Designing a nanobody against a Salinisphaera DUF2188 protein

A tryptophan lies on one strand of the target, a DUF2188 domain-containing protein from Salinisphaera. Nearby are a strand carrying a phenylalanine and two alanines, a loop and a helix. The binder is a nanobody, and both chains are numbered sequentially. Every complex here is a computed model, and every outcome a prediction rather than a measurement.

Target sequence: MSPAEFPEPEVAFWVHETHRLASGGSLTTFAAGPFDQPEEAKQARQQLHAAEPGRNLHCAEHRIYE

Starting nanobody: QVQLVESGGGSVQAGGSLRLSCAASGQTRSIALLGWFRQAPGKEREGVAALIRPGGETYYADSVKGRFTVSLDNAKNTVYLQMNSLKPEDTALYYCAAGKRFIGNPLDEGNYDYWGQGTQVTVSA

Backbone model:
């Protein structure tokens, strides 16, 4: 009898960019990813920041659906 | 390894439409970025459209915005490029490409790991 195992949800880590709209709202887009580990996303964010300081970048966890 | 096979190219008069298809096979689960590129004779290859698989975000070159639409049929592992209001300047060899991840611009060819052999699109005046 196999134990009841639930596979860990597959997650990916992304770098997002938030853009301020003239309307006063915001739009969030992907800037880098997906990565298997959060450290990879952090490194990519640092790379993008170094190339273009002032971009509103943040790392986020995102569930993978197939 | 991922194989990409384009189809749907051909000749059309300006103002016409074509739909390109790109069938993906192999280890396609790892693909997060799908794109279309084109190369006209004597020019550098350029990004035309891209789609990020989770969420379905799309990106377009300014020269094709409003005329071209990229889409994905996950069940068939097939990406499409619907090209409307075609112009002679759209004449090029069109490539399907796929990437496991990207950093920066989704239209930058450096983000892509796998490439098809291309399908010719010719738009006559």
């Amino acid at each position: 009898m196999s134990p009841a195992e639930f596979p860990e949800p597959e997650v990916a880590f992304w770098v997002h960019e938030t853009h301020r709209l003239a309307s006063g709202g915001s739009l969030t887009t992907f800037a880098a990813g997906p990565f298997d580990q959060p450290e990879e996303a952090k490194q990519a964010r640092q790379q993008l920041h170094a190339a273009e300081p002032g971009r509103n970048l943040h790392c986020a966890e995102h569930r993978i659906y197939e | 390894q991922v194989q990409l096979v384009e189809s749907g190219g051909g000749s059309v008069q300006a103002g016409g439409s074509l739909r390109l298809s790109c069938a993906a096979s192999g280890q396609t689960r790892s693909i997060a970025l799908l794109g279309w590129f084109r190369q006209a004779p004597g020019k550098e290859r350029e990004g035309v459209a891209a789609l990020i698989r989770p969420g379905g975000e799309t990106y377009y070159a300014d020269s094709v915005k409003g005329r071209f639409t990229v889409s994905l049929d996950n069940a068939k592992n097939t990406v499409y490029l619907q090209m409307n209001s075609l112009k002679p300047e759209d004449t090029a060899l069109y490539y399907c490409a796929a990437g496991k991840r990207f950093i920066g611009n989704p239209l930058d060819e450096g983000n892509y790991d796998y490439w098809g052999q291309g399908t010719q699109v010719t738009v006559s005046a």

Each step changes the running best, initially the starting nanobody, and is compared with it. Changes are always in the binder, and the residues they touch belong to the target.

What happens with E57N and F102Q together? Glu57, in CDR2, touches target Thr29 and Phe30 and hydrogen-bonds to the Phe30 backbone. Phe102, in CDR3, lies against Trp14, Phe30, Ala31 and Ala32, with a backbone hydrogen bond to Gly33. Predicted binding is far weaker, and no reliable pose emerges. A polar amide may suit that nonpolar patch poorly, though either change could be responsible.

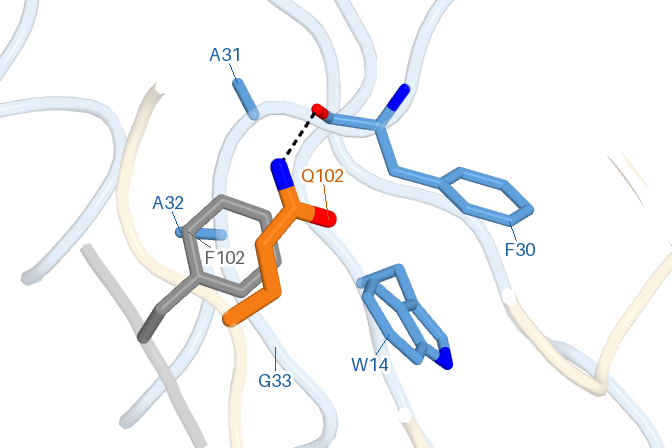
F102Q beside target Trp14 and Phe30 to Gly33, with the old side chain gray, the new one orange and target residues blue. Dashes in these pictures mark polar contacts in a single prediction; the text counts only contacts that most of the models share.

How does I52P fare in CDR2, where Ile52 rests against target Trp14 and Phe30? It is predicted to be strongly deleterious, leaving the binder's placement uncertain. Proline has less reach and no backbone NH, so it may both lose the packing and distort the loop.

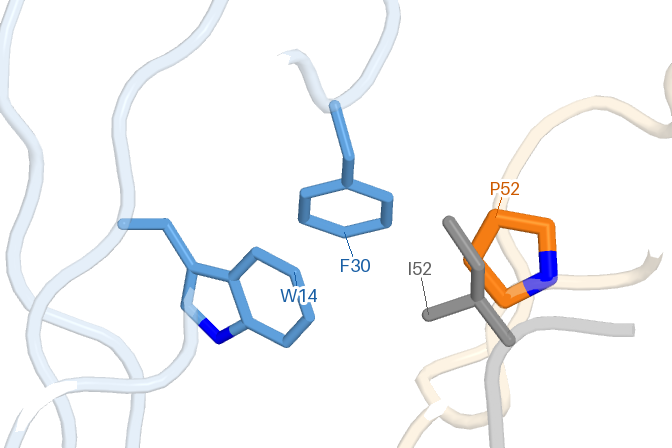
I52P with target Trp14 and Phe30.

What about G104M, at a CDR3 glycine whose backbone hydrogen-bonds to that of target Ala31? The variant is predicted to bind more weakly and has no dependable pose. Such close backbone pairing may leave little room for a side chain.

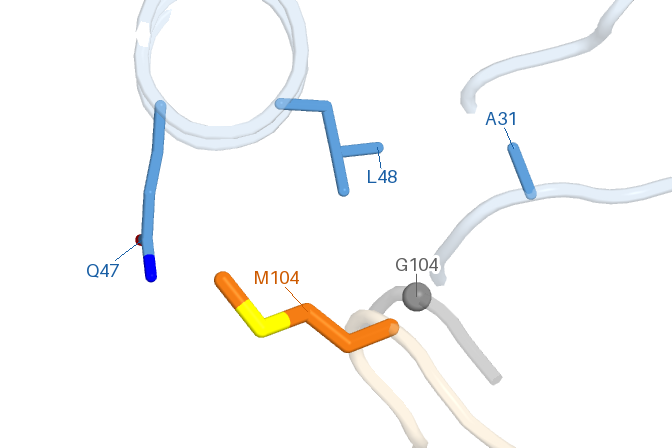
G104M near target Ala31, Gln47 and Leu48.

What does F102Y do, adding a hydroxyl to the ring that meets target Trp14 and Phe30 to Ala32? It is predicted to diminish binding, and the complex becomes uncertain. The hydroxyl may be crowded or buried without a partner.

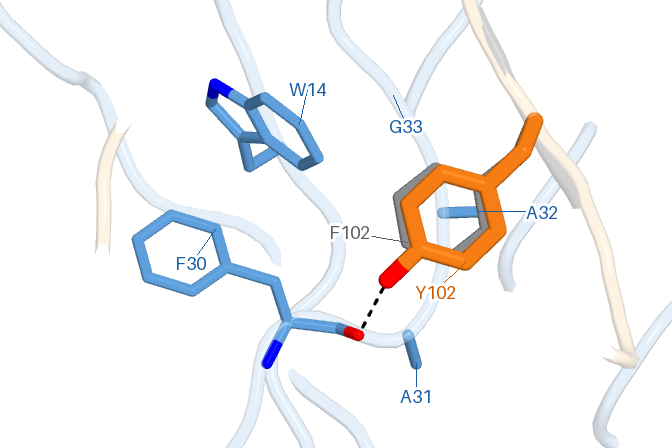
F102Y with target Trp14 and Phe30 to Gly33.

What follows from P54I, at a CDR2 proline touching target Trp14? The change is predicted to be neutral and is not kept. Ile54 reaches Phe30 as well as Trp14, so extra nonpolar contact here is apparently not enough for a gain.

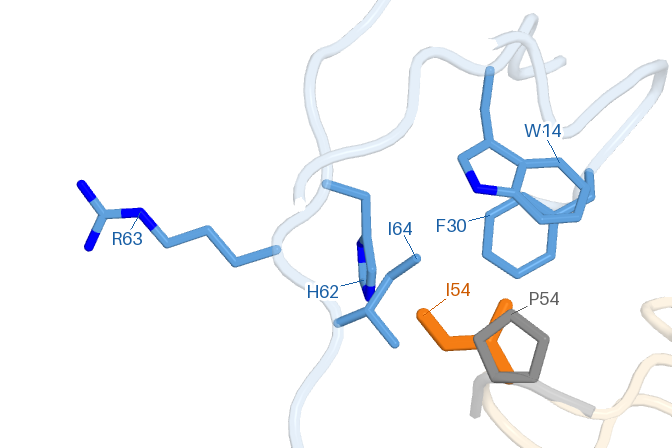
P54I with target Trp14, Phe30 and His62 to Ile64.

How do R53N, R101F and F102V work together? Arg53 in CDR2 has no lasting target contact, Arg101 in CDR3 touches Phe35 and forms a salt bridge with Glu40, and Phe102 covers the patch beside Trp14. The variant scores far below the running best, without a credible pose. Valine may be too short for that patch, but the other changes could contribute.

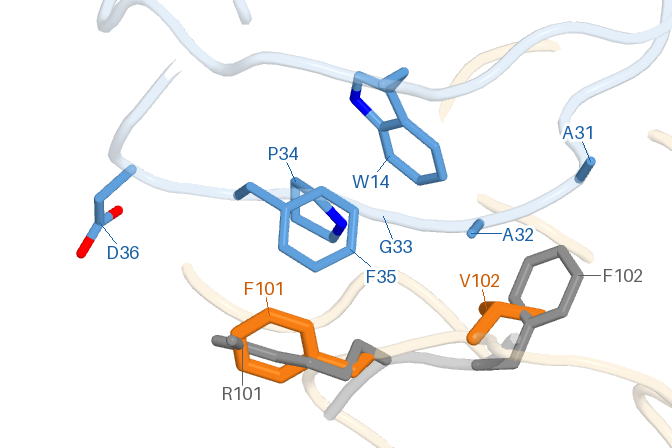
F102V and R101F with target Trp14 and Ala31 to Asp36.

And F102W, which puts a larger ring where Phe102 meets target Trp14 and Phe30 to Ala32? Predicted binding is much weaker, with no settled pose. Since tyrosine also loses ground, the site seems to select for phenylalanine's particular shape, beyond its aromatic character.

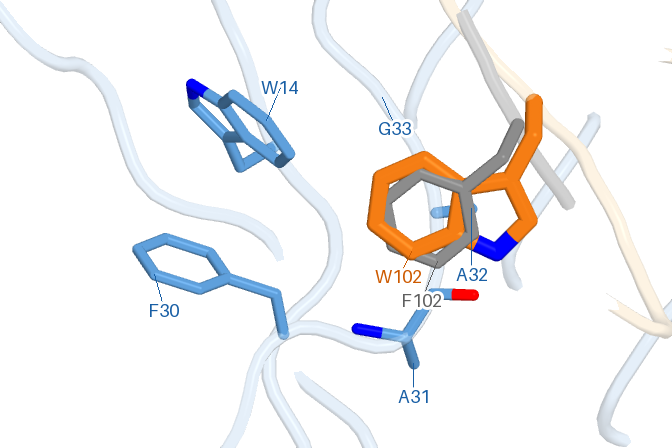
F102W with target Trp14 and Phe30 to Gly33.

What comes of R101N, replacing the arginine that touches target Phe35 and pairs with Glu40? It is predicted to be beneficial and becomes the running best. Asn101 gives up the salt bridge but lies along Gly33, Pro34 and Phe35, suggesting that a compact side chain fits this loop better. CDR2 contacts loosen meanwhile: Ile52 leaves Phe30, Pro54 leaves Trp14, and Glu57 loses its hydrogen bond.

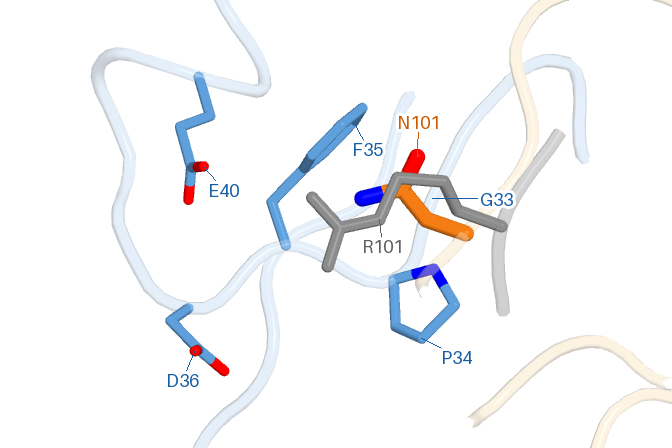
R101N with target Gly33 to Asp36 and Glu40.

What is the effect of L34V, E57F and N105P? Glu57 now touches only target Phe30, while the binder's Leu34 in CDR1 and Asn105 in CDR3 make no steady contact. The variant is predicted to bind more tightly, and all three changes carry forward. Phe57 lies against Phe30, plausibly a better partner for that ring than a carboxylate. Val34 and Pro105 stay off the target but could shape the loops, so the credit cannot be assigned.

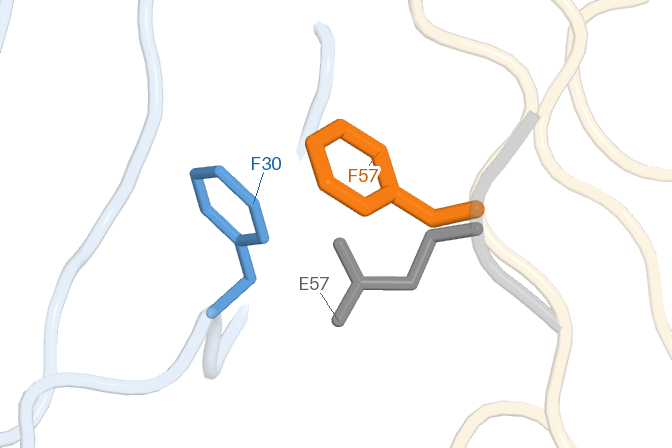
E57F beside target Phe30.

Does R53K matter, at an arginine with no regular target contact? It is predicted to be neutral, and Arg53 stays. Lysine keeps the charge and likewise finds no partner, which probably explains the indifference.

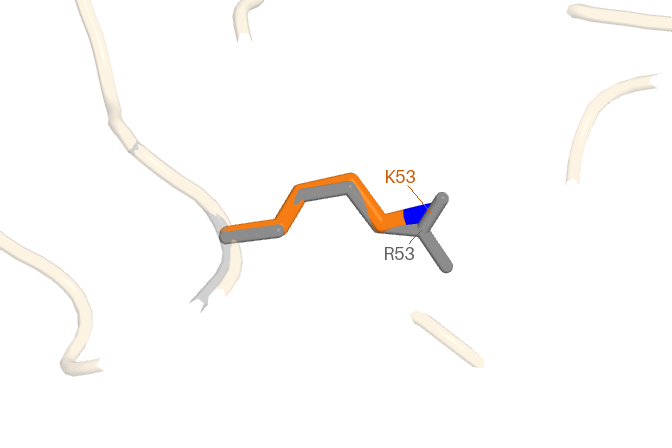
R53K, with the old binder laid onto the new pose and no target residue close enough to draw.

Where do I52Y, N101L and F102V lead? Ile52 now only grazes target Trp14, Asn101 lines Gly33 to Phe35, and Phe102 spans Trp14 and Phe30 to Gly33. Together they are predicted to diminish binding sharply, and no pose is trustworthy. Losing the Phe102 ring is a likely cause, though it is not isolated here.

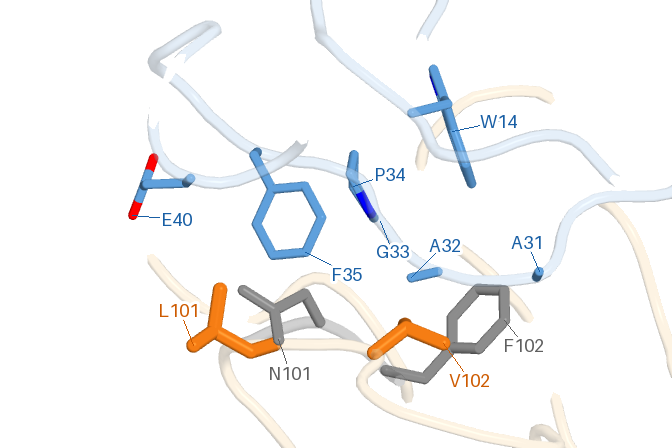
F102V and N101L on the earlier design's pose, with target Trp14, Ala31 to Phe35 and Glu40.

What does N101R do in this background, where Asn101 lies along target Gly33, Pro34 and Phe35? Predicted binding is weaker. Arginine regains the Glu40 salt bridge but touches only Phe35 in the loop, while binder Phe102 loses its packing against Gly33 and Pro54 loses a contact with target Ile64. Close fit to the loop appears to be worth more than the charge pair.

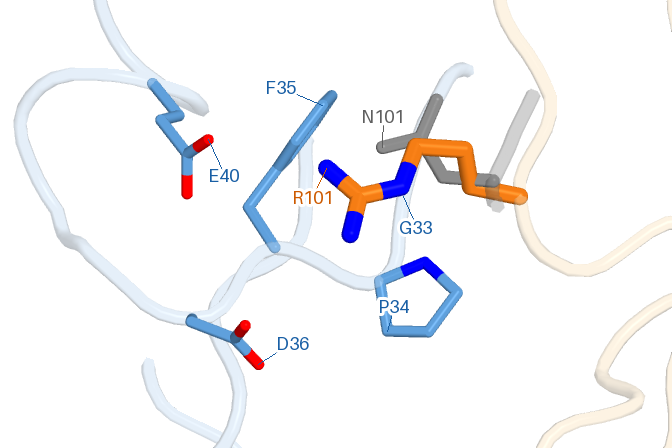
N101R with target Gly33 to Asp36 and Glu40.

What if F57Q, N101R and P105N come together? Phe57 touches target Phe30, Asn101 follows the loop, and Pro105 has no steady contact. This variant scores below the running best. Gln57 touches Thr29 and hydrogen-bonds to the Phe30 backbone, Arg101 meets Pro34, Phe35 and Glu40, and Asn105 stays clear. Binder Arg29 also gains a salt bridge to target Glu66, and Ile52 regains Phe30. Yet the Gly33 and Ile64 contacts go again, so the arginine's drawback probably persists despite the added polar bonds.

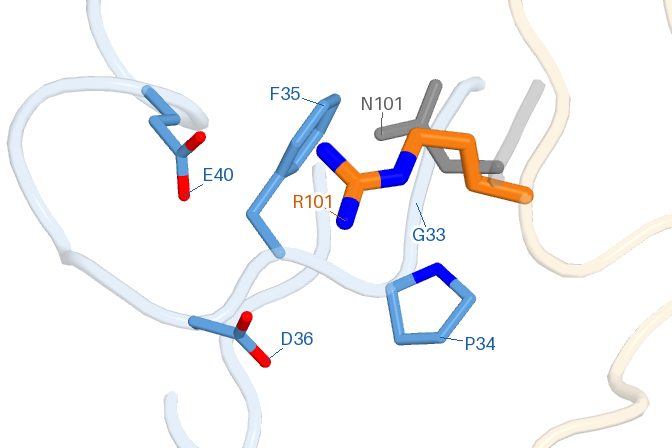
N101R with the target's Gly33 to Asp36 loop and Glu40.

How do I103F and G104M fare as a pair? Ile103, in CDR3, sits among target Ala32, Phe35, Ala44 and Leu48, and Gly104 pairs with the Ala31 backbone. The pair is predicted to be highly deleterious, with no convincing pose. Met104 is already unfavorable alone, and a ring at 103 may add crowding between strand and helix.

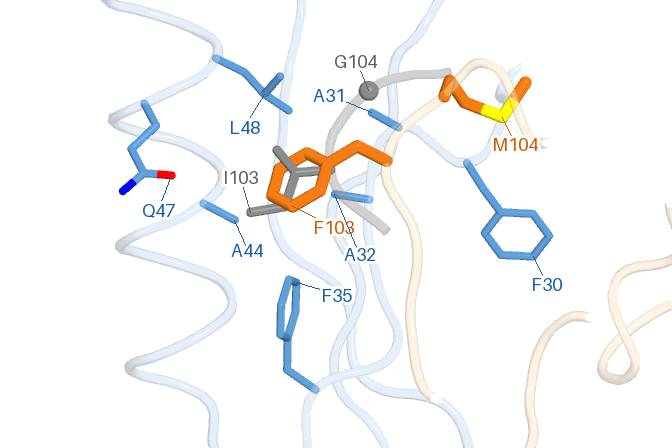
I103F and G104M with target Phe30 to Ala32, Phe35, Ala44, Gln47 and Leu48.

What about P54E with D108S? Pro54 touches target Ile64, and Asp108 in CDR3 makes no lasting contact. The pair is predicted to boost binding and becomes the running best. Glu54 lies against Trp14 and Phe30 and hydrogen-bonds to His62. Isoleucine reached the same rings without benefit in an earlier background, so the polar tip may be what helps. Ser108 stays off the target, but an indirect contribution remains possible.

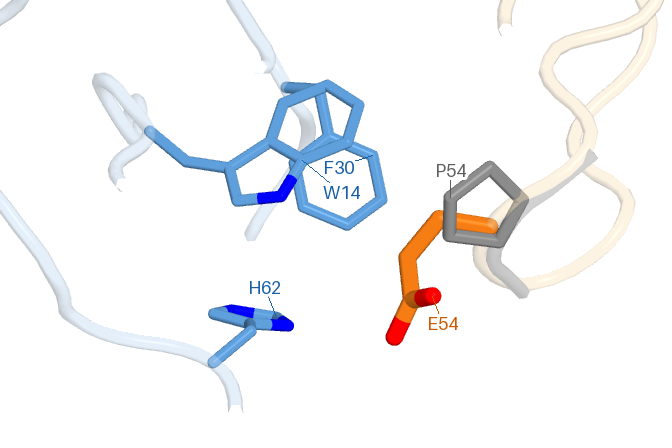
P54E with target Trp14, Phe30 and His62, the old binder laid onto the new pose.

What results from A32S and G104A? The binder's Ala32, in CDR1, touches target Pro34, and Gly104 bonds to the Ala31 backbone. The variant is predicted to bind far more weakly. Ser32 still touches Pro34, but Ala104 loses the hydrogen bond and all steady contact. Even a methyl group may be too much at 104, although the serine's share is unknown.

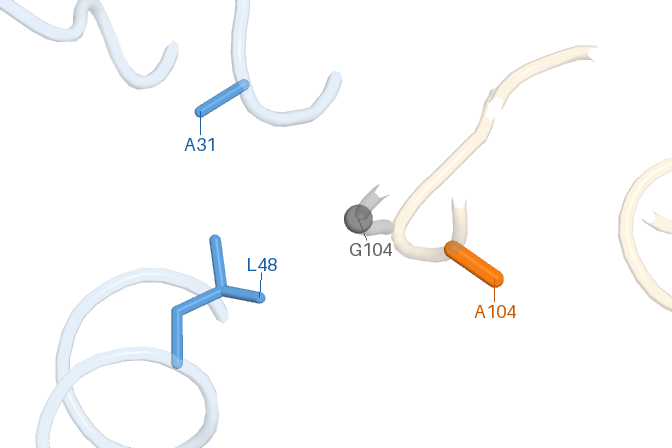
G104A near target Ala31 and Leu48.

How does the binder respond to I52E, N101Y and F102L? Ile52 rests on target Trp14 and Phe30, Asn101 on Gly33 to Phe35, and Phe102 on the patch between. It scores far below the running best and cannot be placed reliably. A charge against the rings, bulk at the loop and loss of the flat Phe102 side chain could each play a part.

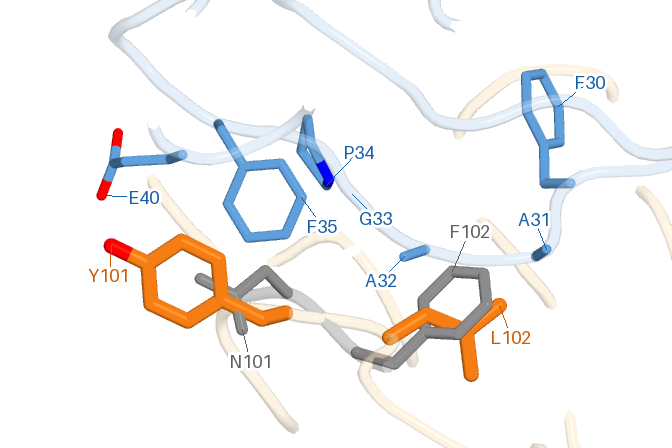
F102L and N101Y on the earlier design's pose, with target Phe30 to Phe35 and Glu40.

What do E54R, F102M and I103P produce? Glu54 touches the target's Trp14 and Phe30 and bonds to His62, Phe102 covers the strand, and Ile103 reaches Ala32, Phe35, Ala44 and Leu48. Predicted binding falls steeply, with no clear pose. Arginine cannot accept a hydrogen bond as glutamate does, methionine lacks a ring, and proline may bend CDR3, but their effects cannot be separated.

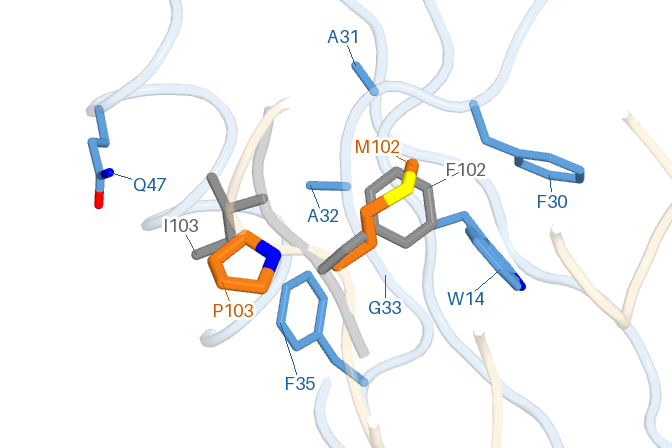
F102M and I103P on the earlier design's pose, with target Trp14, Phe30 to Gly33, Phe35 and Gln47.

And F57Y with I103E, where Phe57 meets target Phe30 and Ile103 nestles among Ala32, Phe35, Ala44 and Leu48? These are predicted to be severely deleterious, leaving the complex unresolved. Burying a carboxylate among nonpolar residues seems the likelier cause, although Tyr57 is not tested alone.

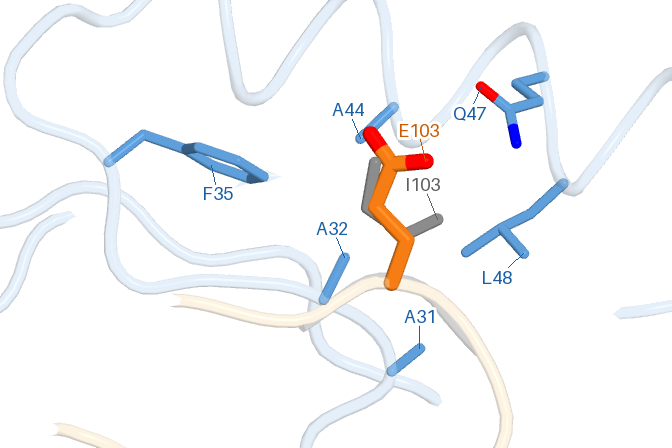
I103E on the earlier design's pose, with target Ala31, Ala32, Phe35, Ala44, Gln47 and Leu48.

The overall best carries L34V, P54E, E57F, R101N, N105P and D108S. It is predicted to bind far more tightly than the starting nanobody, and its modelled interface is confident.

Final nanobody: QVQLVESGGGSVQAGGSLRLSCAASGQTRSIALVGWFRQAPGKEREGVAALIREGGFTYYADSVKGRFTVSLDNAKNTVYLQMNSLKPEDTALYYCAAGKNFIGPPLSEGNYDYWGQGTQVTVSA

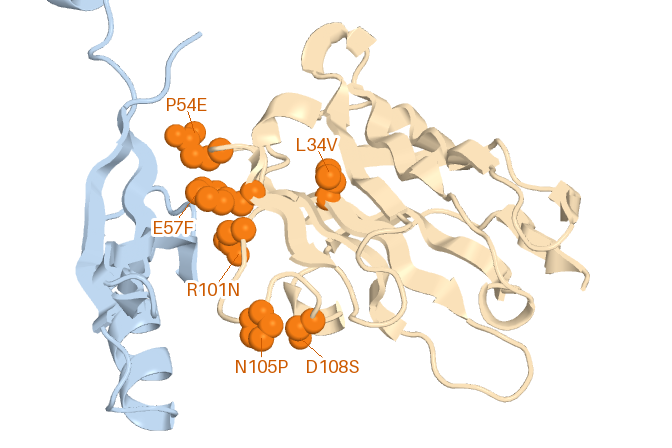
The final complex, with the target pale blue, the binder pale orange and side chains that differ from the start as orange spheres.

The predictions favor a binder whose CDR3 fits closely along the target's Phe30 to Phe35 stretch. Position 102 calls for phenylalanine, lying against Trp14 and the strand with its backbone bonded to Gly33. Glycine suits 104, where the backbone pairs with Ala31. Isoleucine at 103 fills the nonpolar space by Phe35, Ala44 and Leu48, though its replacements appear only alongside other changes. At 101, a compact asparagine against the loop is preferred to an arginine reaching Glu40.

Around that core, the favored design keeps binder Ala32 against target Pro34 and covers Trp14 and Phe30 with Ile52, Glu54 and Phe57, the glutamate also bonding to His62. Glu54 and Phe57 each arrive with other changes, so their individual value is less certain. The models argue against replacing Phe102, even with another aromatic, adding a side chain at 104, putting proline at 52, or trading close packing for a salt bridge, and probably against burying a charge at 103.